A protein surface that mixes acidic side chains, exposed backbone and nonpolar patches poses a problem of compensation: a binder has to cover the nonpolar groups while replacing the water it strips from the polar ones. Immunity protein 42, from Bacillales, presented such a surface to a helical minibinder of 66 residues.

Target sequence: MILYFLEPEVSGGHGEYTIYGTEEIATEGISEKVKYLHYEFEGWLGDDLLESTPAFIISSKLGTELENSDFIDYKLEECLITKSDEFIEMYPDKEIPTFRRFIPLGTIEVEEENFKNWSGYHFCLSPKGELVVTQEALDFLNRFSIDNCFITPLTQE

Starting binder sequence: DEYLEYKAMFVSILRALRSGEISPEEAAARLAELKEQIRGVPDRSLRRQLRFLLNIYAARVALENQ

Folding the sequences together gives this model.
Amino acid sequence: MILYFLEPEVSGGHGEYTIYGTEEIATEGISEKVKYLHYEFEGWLGDDLLESTPAFIISSKLGTELENSDFIDYKLEECLITKSDEFIEMYPDKEIPTFRRFIPLGTIEVEEENFKNWSGYHFCLSPKGELVVTQEALDFLNRFSIDNCFITPLTQE
Amino acid sequence: DEYLEYKAMFVSILRALRSGEISPEEAAARLAELKEQIRGVPDRSLRRQLRFLLNIYAARVALENQ
């Protein structure tokens, strides 16, 4: 079995309106460290899947197609999207589409180029916030722009 | 330290493009080389920061070519 560790385009960071969780250890859901995401764009190369650790966002185009698919192992949540002042000044005509926060519901552990304790889901997060997907999920994502996503094959430990 | 070394390389590419010292094709080639180097960086946190730098400077280089 081969799974894929994804490192999407990093187009910005957590904005000032981001709400963080308490110091509770999210052993089954690192996503709870961010309760509400504000994603502030500093630039954008056009990918439909973006990262700001431990959070991920997907374009509304990708999100709509995901909702129309048979995949069920994720949640989509509203998030605040803004552009930094520097982005606006440098690229006044650059349009950013709408994005929603993407939360994988599967769990897995990653060690170097191996995995263990895979939950069996198509979309997984590790305790460190590593996004791991199946071949079927990767084939779906490749229908969209993920040109700036690093993809590392993982084998079972 | 390693982050600042990469930042200096990105800055150098943009300055050389703006001055006309290199062509847009040469700038794109240099960015592609840095992308492959970043892929080989073993530290995940550093690699993430470098992916951010790559995004910022690739966008700036693209703007210069308009």

Structures and outcomes alike were computed rather than measured, with each effect on binding judged from a predicted interface.

At the start, helix 2 of the binder rested on target F150, while helix 3 ran from target E130, past the loop around target V10, to target M90 and Y91. Each candidate was made from, and compared with, the best design up to that point, called the reference.

## Candidate 1: R48L and F52N

Both mutations lay in helix 3, where R48 grazed target V10, E51 and T53, and F52 rested against target V10, S11 and E42. In predicted binding, the variant was impaired, and it was set aside. No reliable pose emerged. A small amide may have covered the target valine poorly, but the loss of the arginine could also have contributed.

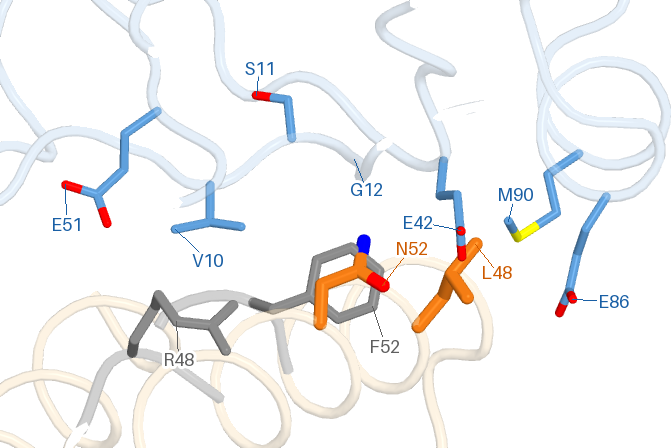
R48L and F52N near target V10, S11, E42 and E51, with old side chains gray, new ones orange and target residues blue. Dashes in these pictures mark polar contacts in a single prediction; the text follows the consensus of the predictions, so the two can differ.

## Candidate 2: R39E and A59M

Binder R39, in helix 2, lay against target F150, and A59, in helix 3, against target Y91. Evaluated together, the mutations hurt predicted binding and were dropped. The binder's placement was uncertain. Charge reversal near an acidic target and crowding by methionine were both plausible causes.

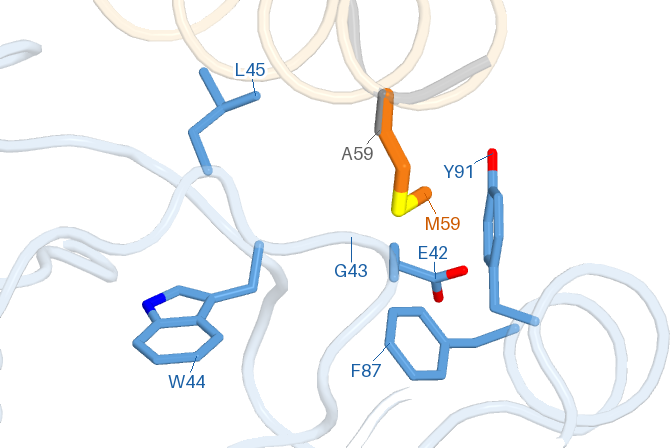
A59M near target W44, L45, F87 and Y91, with the variant laid onto the earlier design's pose.

## Candidate 3: R44Y and F52I

In helix 3, R44 hydrogen-bonded to the backbone of target K128 and G129 and touched target E130, while F52 covered target V10, S11 and E42. Where these mutations were made, predicted affinity was roughly preserved, and the reference stood. Y44 met target F5 and hydrogen-bonded to target E51. I52 retained only target V10, and binder I56 lost target E42. The tyrosine's new partners may have offset these losses.

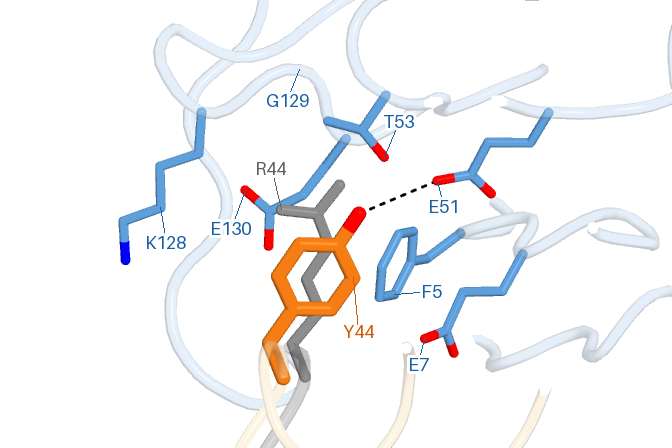
R44Y among target F5, E51, K128, G129 and E130.

## Candidate 4: R51L

Binder R51, in helix 3, formed a salt bridge with target E51, hydrogen-bonded to the backbone of target P8, and lay along target E7, V10 and F150. The leucine variant was predicted to bind less well and was not kept. It had no dependable pose, but the likely cause was that leucine could supply neither the charge nor the hydrogen bonds of a guanidinium group.

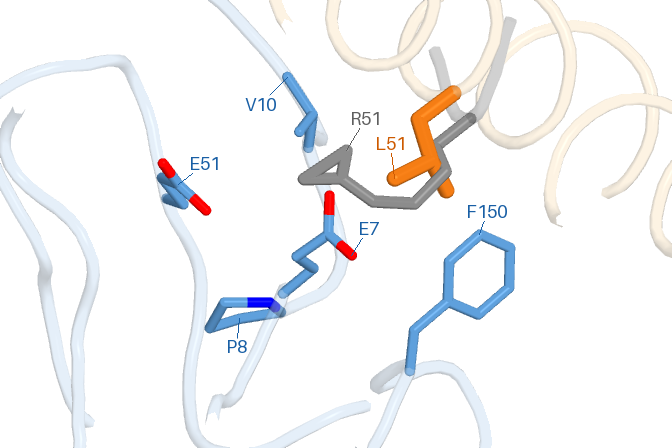
R51L beside target E7, P8, V10, E51 and F150.

## Candidate 5: L4E and L54Y

Neither L4, in helix 1, nor L54, in helix 3, made lasting contact with the target. On evaluation, the pair helped predicted binding, and both mutations entered the reference. Y54 reached target L45, while E4 remained out of contact. The longer aromatic side chain probably extended the nonpolar interface, although neither mutation was tested alone.

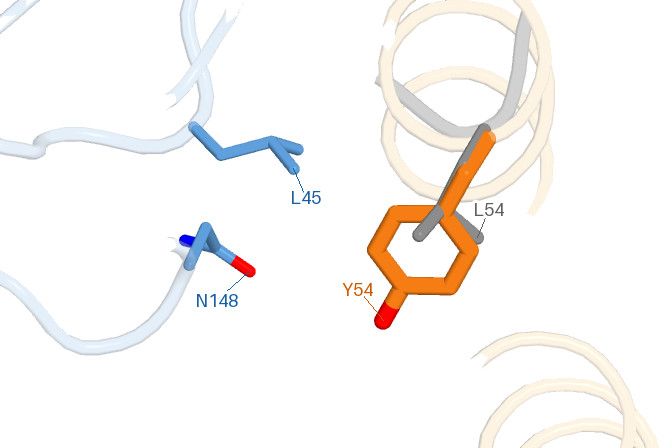
L54Y near target L45 and N148.

## Candidate 6: R60E

Late in helix 3, R60 leaned on target M90. With glutamate in its place, modelled affinity fell steeply, so the arginine stayed. The complex could not be placed with confidence. Glutamate may have been too short to cover the methionine, and its charge was probably unwelcome near an acidic surface.

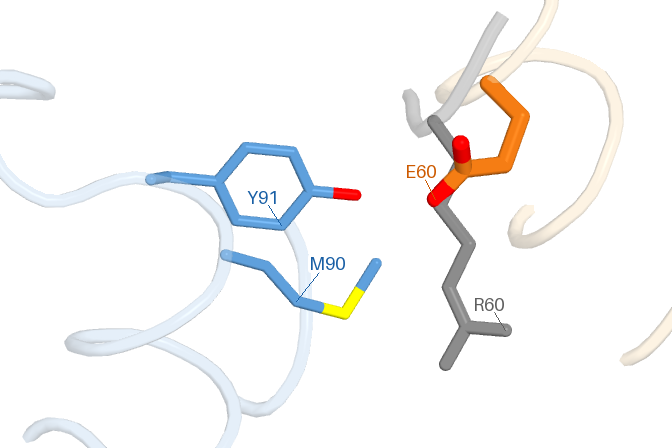
R60E next to target M90 and Y91.

## Candidate 7: R39I

This mutation put a branched hydrocarbon where R39 of helix 2 had met target F150. Predicted binding was severely impaired, and the candidate was discarded. No trustworthy pose showed why. The result suggested that nonpolar character alone could not replace the reach or charge of arginine.

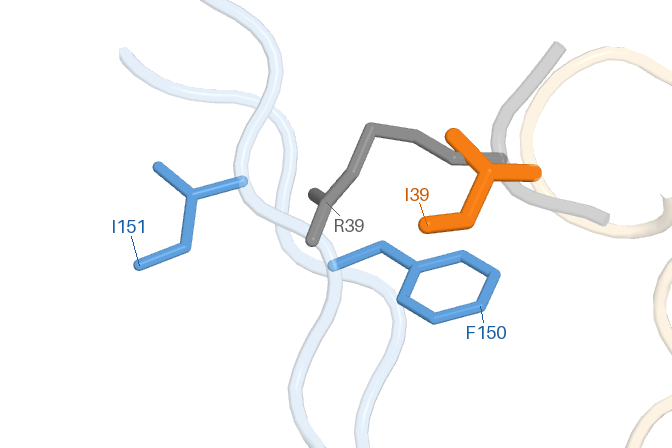
R39I beside target F150 and I151.

## Candidate 8: F52L

The ring of binder F52 sat over target V10, S11 and E42. Exchanging it for leucine greatly helped computed binding, and the candidate became the reference. L52 touched the same residues, while binder R51 gained a hydrogen bond to the backbone of target E7, and binder N55 gained one to that of target W44. In this background, the smaller side chain may have let helix 3 settle closer to the target's main chain.

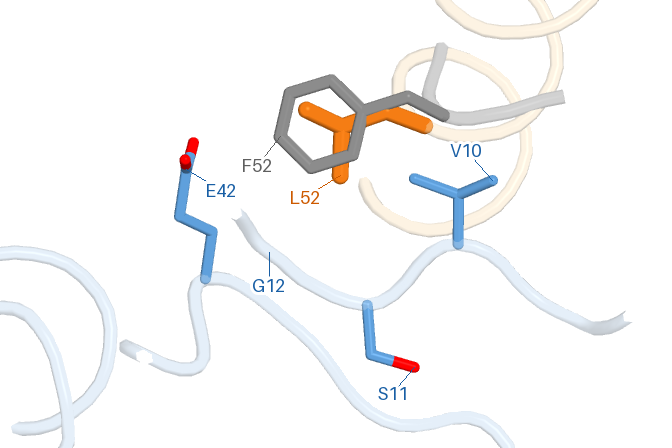
F52L against target V10, S11, G12 and E42.

## Candidate 9: R39E and R44A

Binder R39 rested on target F150, while R44 touched target E130 and hydrogen-bonded to the backbone of target K128. Where both were replaced, expected affinity dropped sharply, and neither mutation was retained. The binding mode was unresolved. Removing positive charges while adding a negative one probably weakened attraction to the target, though the two effects could not be separated.

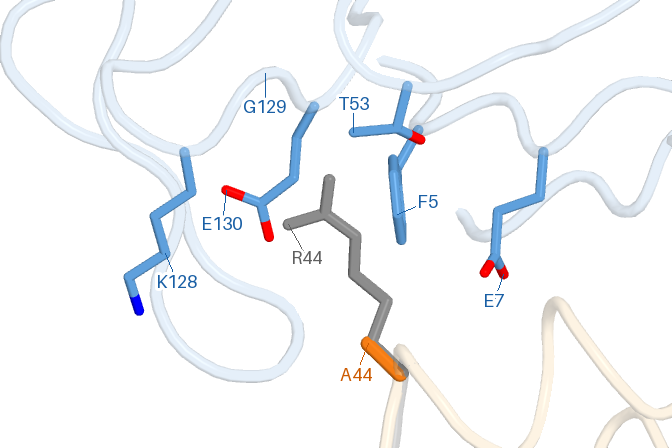
R44A near target K128, G129 and E130, with the variant superimposed on the earlier design's pose.

## Candidate 10: R39Y and L52W

Aromatic rings replaced R39, which contacted target F150, and L52, which contacted target V10, S11 and E42. The variant's predicted binding was much poorer, leaving the reference as it was. No convincing pose was found. Tryptophan may have been too bulky for the target loop, but losing R39 might have been enough by itself.

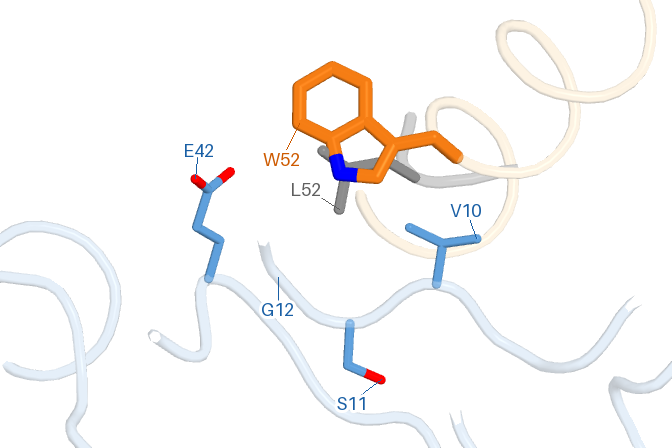
L52W at target V10, S11, G12 and E42.

## Candidate 11: R39L and I56Y

In the reference, R39 lay on target F150, and I56 of helix 3 only brushed target Y91. The double mutation badly hurt modelled binding and was not adopted. Its contacts could not be assigned reliably. Because every earlier candidate lacking R39 had also fared worse, the result said little about tyrosine at position 56.

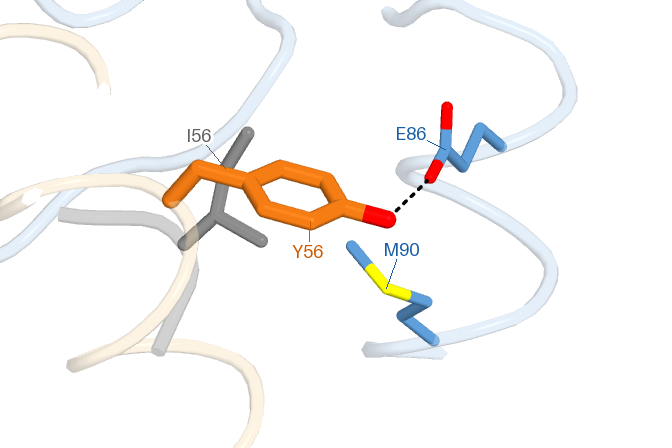
I56Y near target E86 and M90.

## Candidate 12: N55Y

Binder N55, midway along helix 3, hydrogen-bonded to target E9 and S11 and to the backbone of target V10 and W44, and it nestled against target G43 and L45. With tyrosine there, predicted affinity plunged, and the mutation was rejected. The pose was uncertain, but a large ring probably could not fit where a small amide had been so closely surrounded.

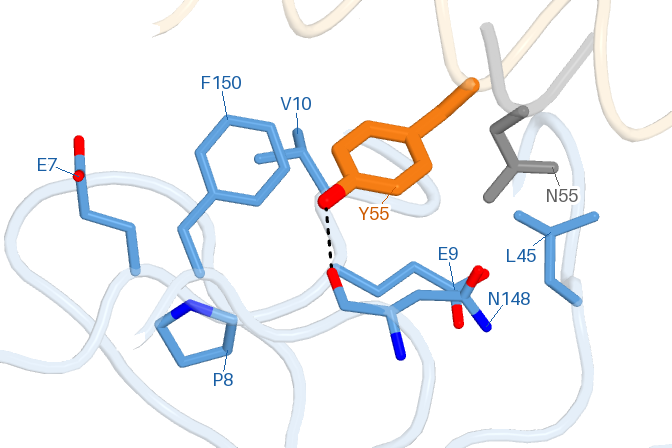
N55Y among target E9, V10, L45 and F150.

## Candidate 13: R39I with L52 present

Isoleucine again replaced the arginine on target F150, now in a binder carrying L52. In predicted binding, this variant was greatly impaired, and R39 remained. This time a pose was obtained, with I39 still touching target F150. The contacts therefore did not explain the loss, and longer-range attraction between arginine and the acidic target was one possibility.

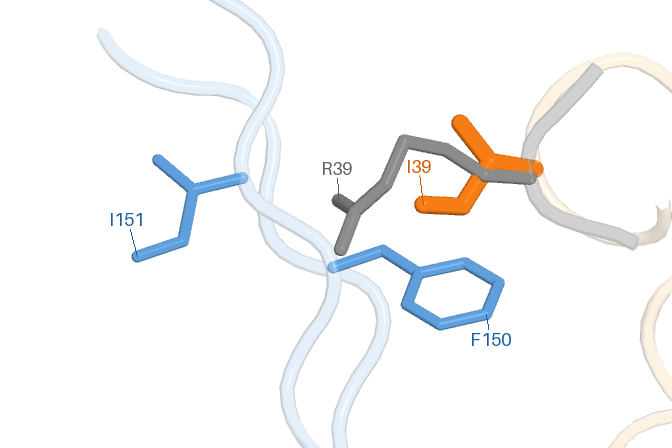
R39I with target F150 and I151.

## Candidate 14: N55T

Threonine replaced the binder asparagine that bridged target E9 to S11 on one side and target G43 to L45 on the other. The mutation helped predicted binding and was carried into the reference. T55 kept the hydrogen bond to the backbone of target V10 and fitted against target E9, S11, G43 and L45, giving up the other hydrogen bonds. Binder I56 regained target E42, and the backbone of binder A59 hydrogen-bonded to target Y91. A compact fit apparently mattered more here than extensive hydrogen bonding.

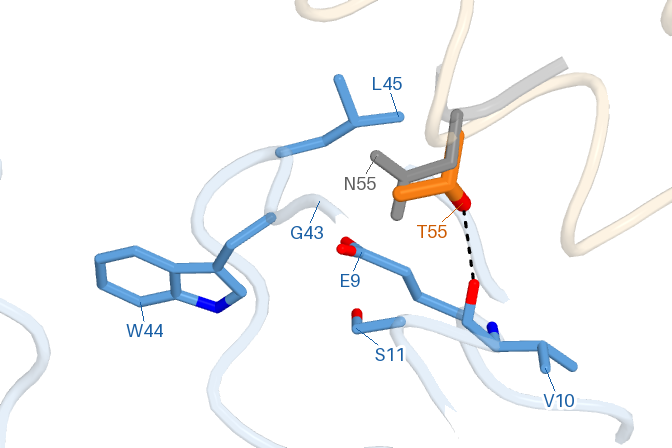
N55T among target E9, V10, S11, G43, W44 and L45.

## Candidate 15: I56K

Binder I56 now lay against target E42. Where lysine was introduced, computed affinity held about level, and the reference was kept. K56 formed salt bridges with target E42 and E86, but binder A59 lost its hydrogen bond to target Y91, and binder L63 parted from target M90. Those losses, or the cost of desolvating the charges, may have cancelled the gain.

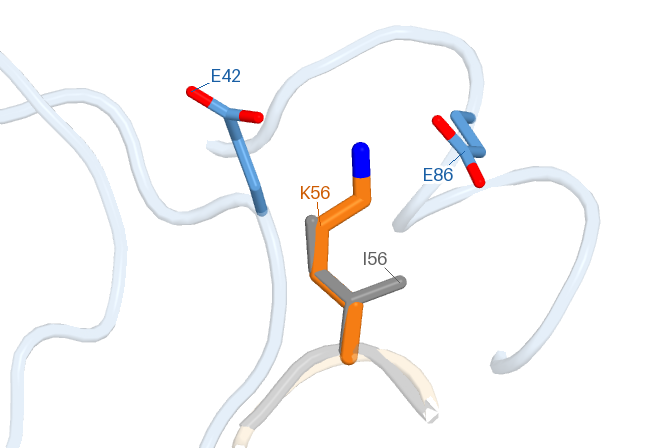
I56K with target E42 and E86.

## Candidate 16: L52F

This mutation restored the original phenylalanine where L52 touched target V10 and S11. Predicted binding was essentially unchanged, so leucine stayed. F52 also reached target E42, and binder T55 added close contact with target V10, but the bond from binder A59 to target Y91 disappeared. Leucine's earlier advantage thus seemed to depend on its neighbour at position 55, which had since become threonine.

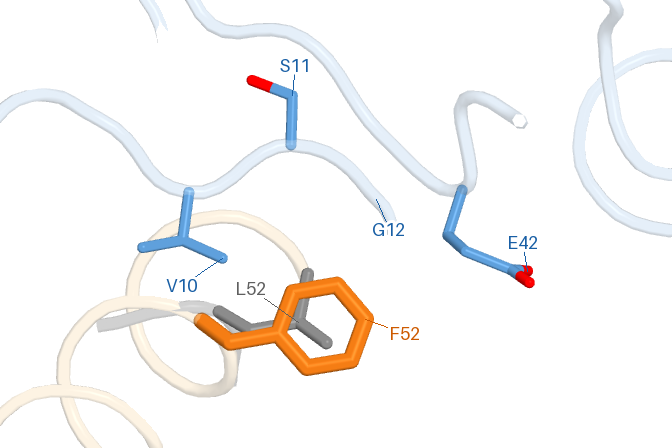
L52F against target V10, S11, G12 and E42.

## Candidate 17: R48A

In helix 3, R48 rested on target T53. Trimming it to alanine neither helped nor hurt predicted binding appreciably, and the mutation was not carried forward. A48 merely skimmed target V10. The contact with target T53 appeared dispensable, and not every arginine facing this acidic target seemed to be needed.

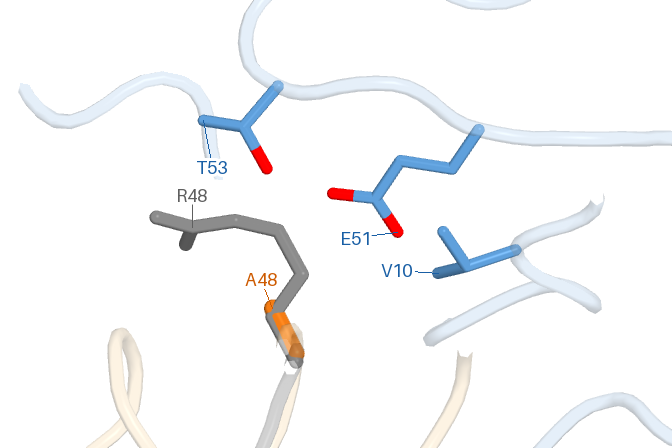
R48A near target V10, E51 and T53.

## Candidate 18: R15D

Binder R15, in helix 1, had no persistent partner on the target. With its charge reversed, expected affinity was about the same, and the reference stood. D15 also lacked a partner, suggesting that charge mattered little this far from the interface.

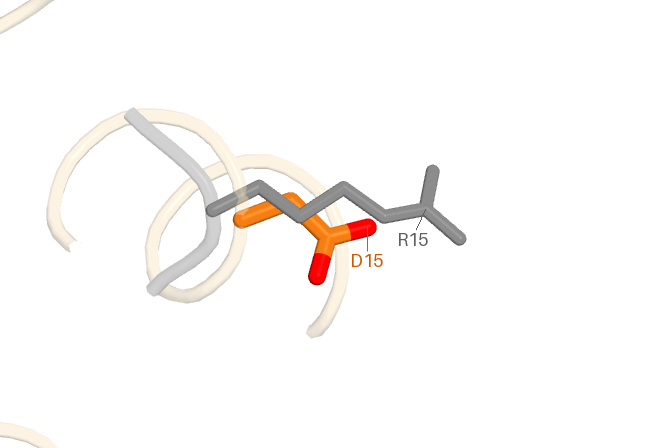
R15D, with no target residue close enough to be drawn.

## Candidate 19: S12D

Binder S12, also in helix 1, made no consistent contact with the target. The aspartate variant was largely unchanged in modelled binding and was not taken up. D12 likewise stayed clear of the target, which probably explained the tolerance.

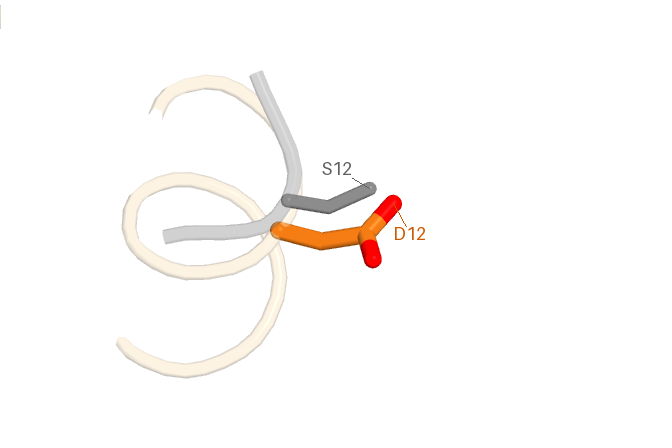
S12D, with no target residue within drawing range.

## What the target favored

The best design overall was candidate 14, which carried L4E, F52L, L54Y and N55T. It was predicted to bind far better than the starting design, and its interface was modelled with confidence.

Final binder sequence: DEYEEYKAMFVSILRALRSGEISPEEAAARLAELKEQIRGVPDRSLRRQLRLLYTIYAARVALENQ

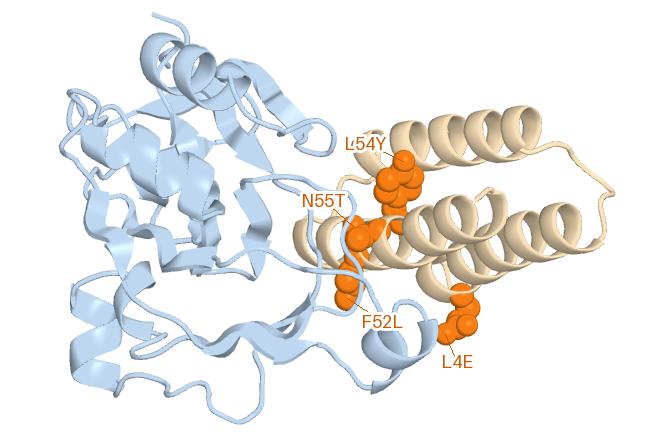
The whole final complex, with the target pale blue, the binder pale orange and the side chains that differ from the start as orange spheres.

The predictions favored arginine at particular sites. Binder R51 formed salt bridges with target E7 and E51 while bonding to the target backbone, R39 joined K35 and I38 around target F150, and R60 lay on target M90. Replacing R39, R51 or R60 alone lowered predicted binding. Binder R47 also paired with target E7 but was never varied, and R44, which bonded to the backbone of target K128 and G129, was changed only alongside other residues.

In the middle of helix 3, the predictions favored a close fit: compact threonine at position 55, and a nonpolar residue at position 52 over target V10, where leucine and phenylalanine served about equally once T55 was present. Tyrosine at position 54 covered target L45, though its predicted benefit was inseparable from L4E. Binder positions 12, 15, 48 and 56 each tolerated a single mutation without gain.

The predictions argued against a bulky ring at position 55, an acid at position 60, and aliphatic substitutes for R39 or R51. On this surface, where a positive charge sat appeared to matter more than how many the binder carried.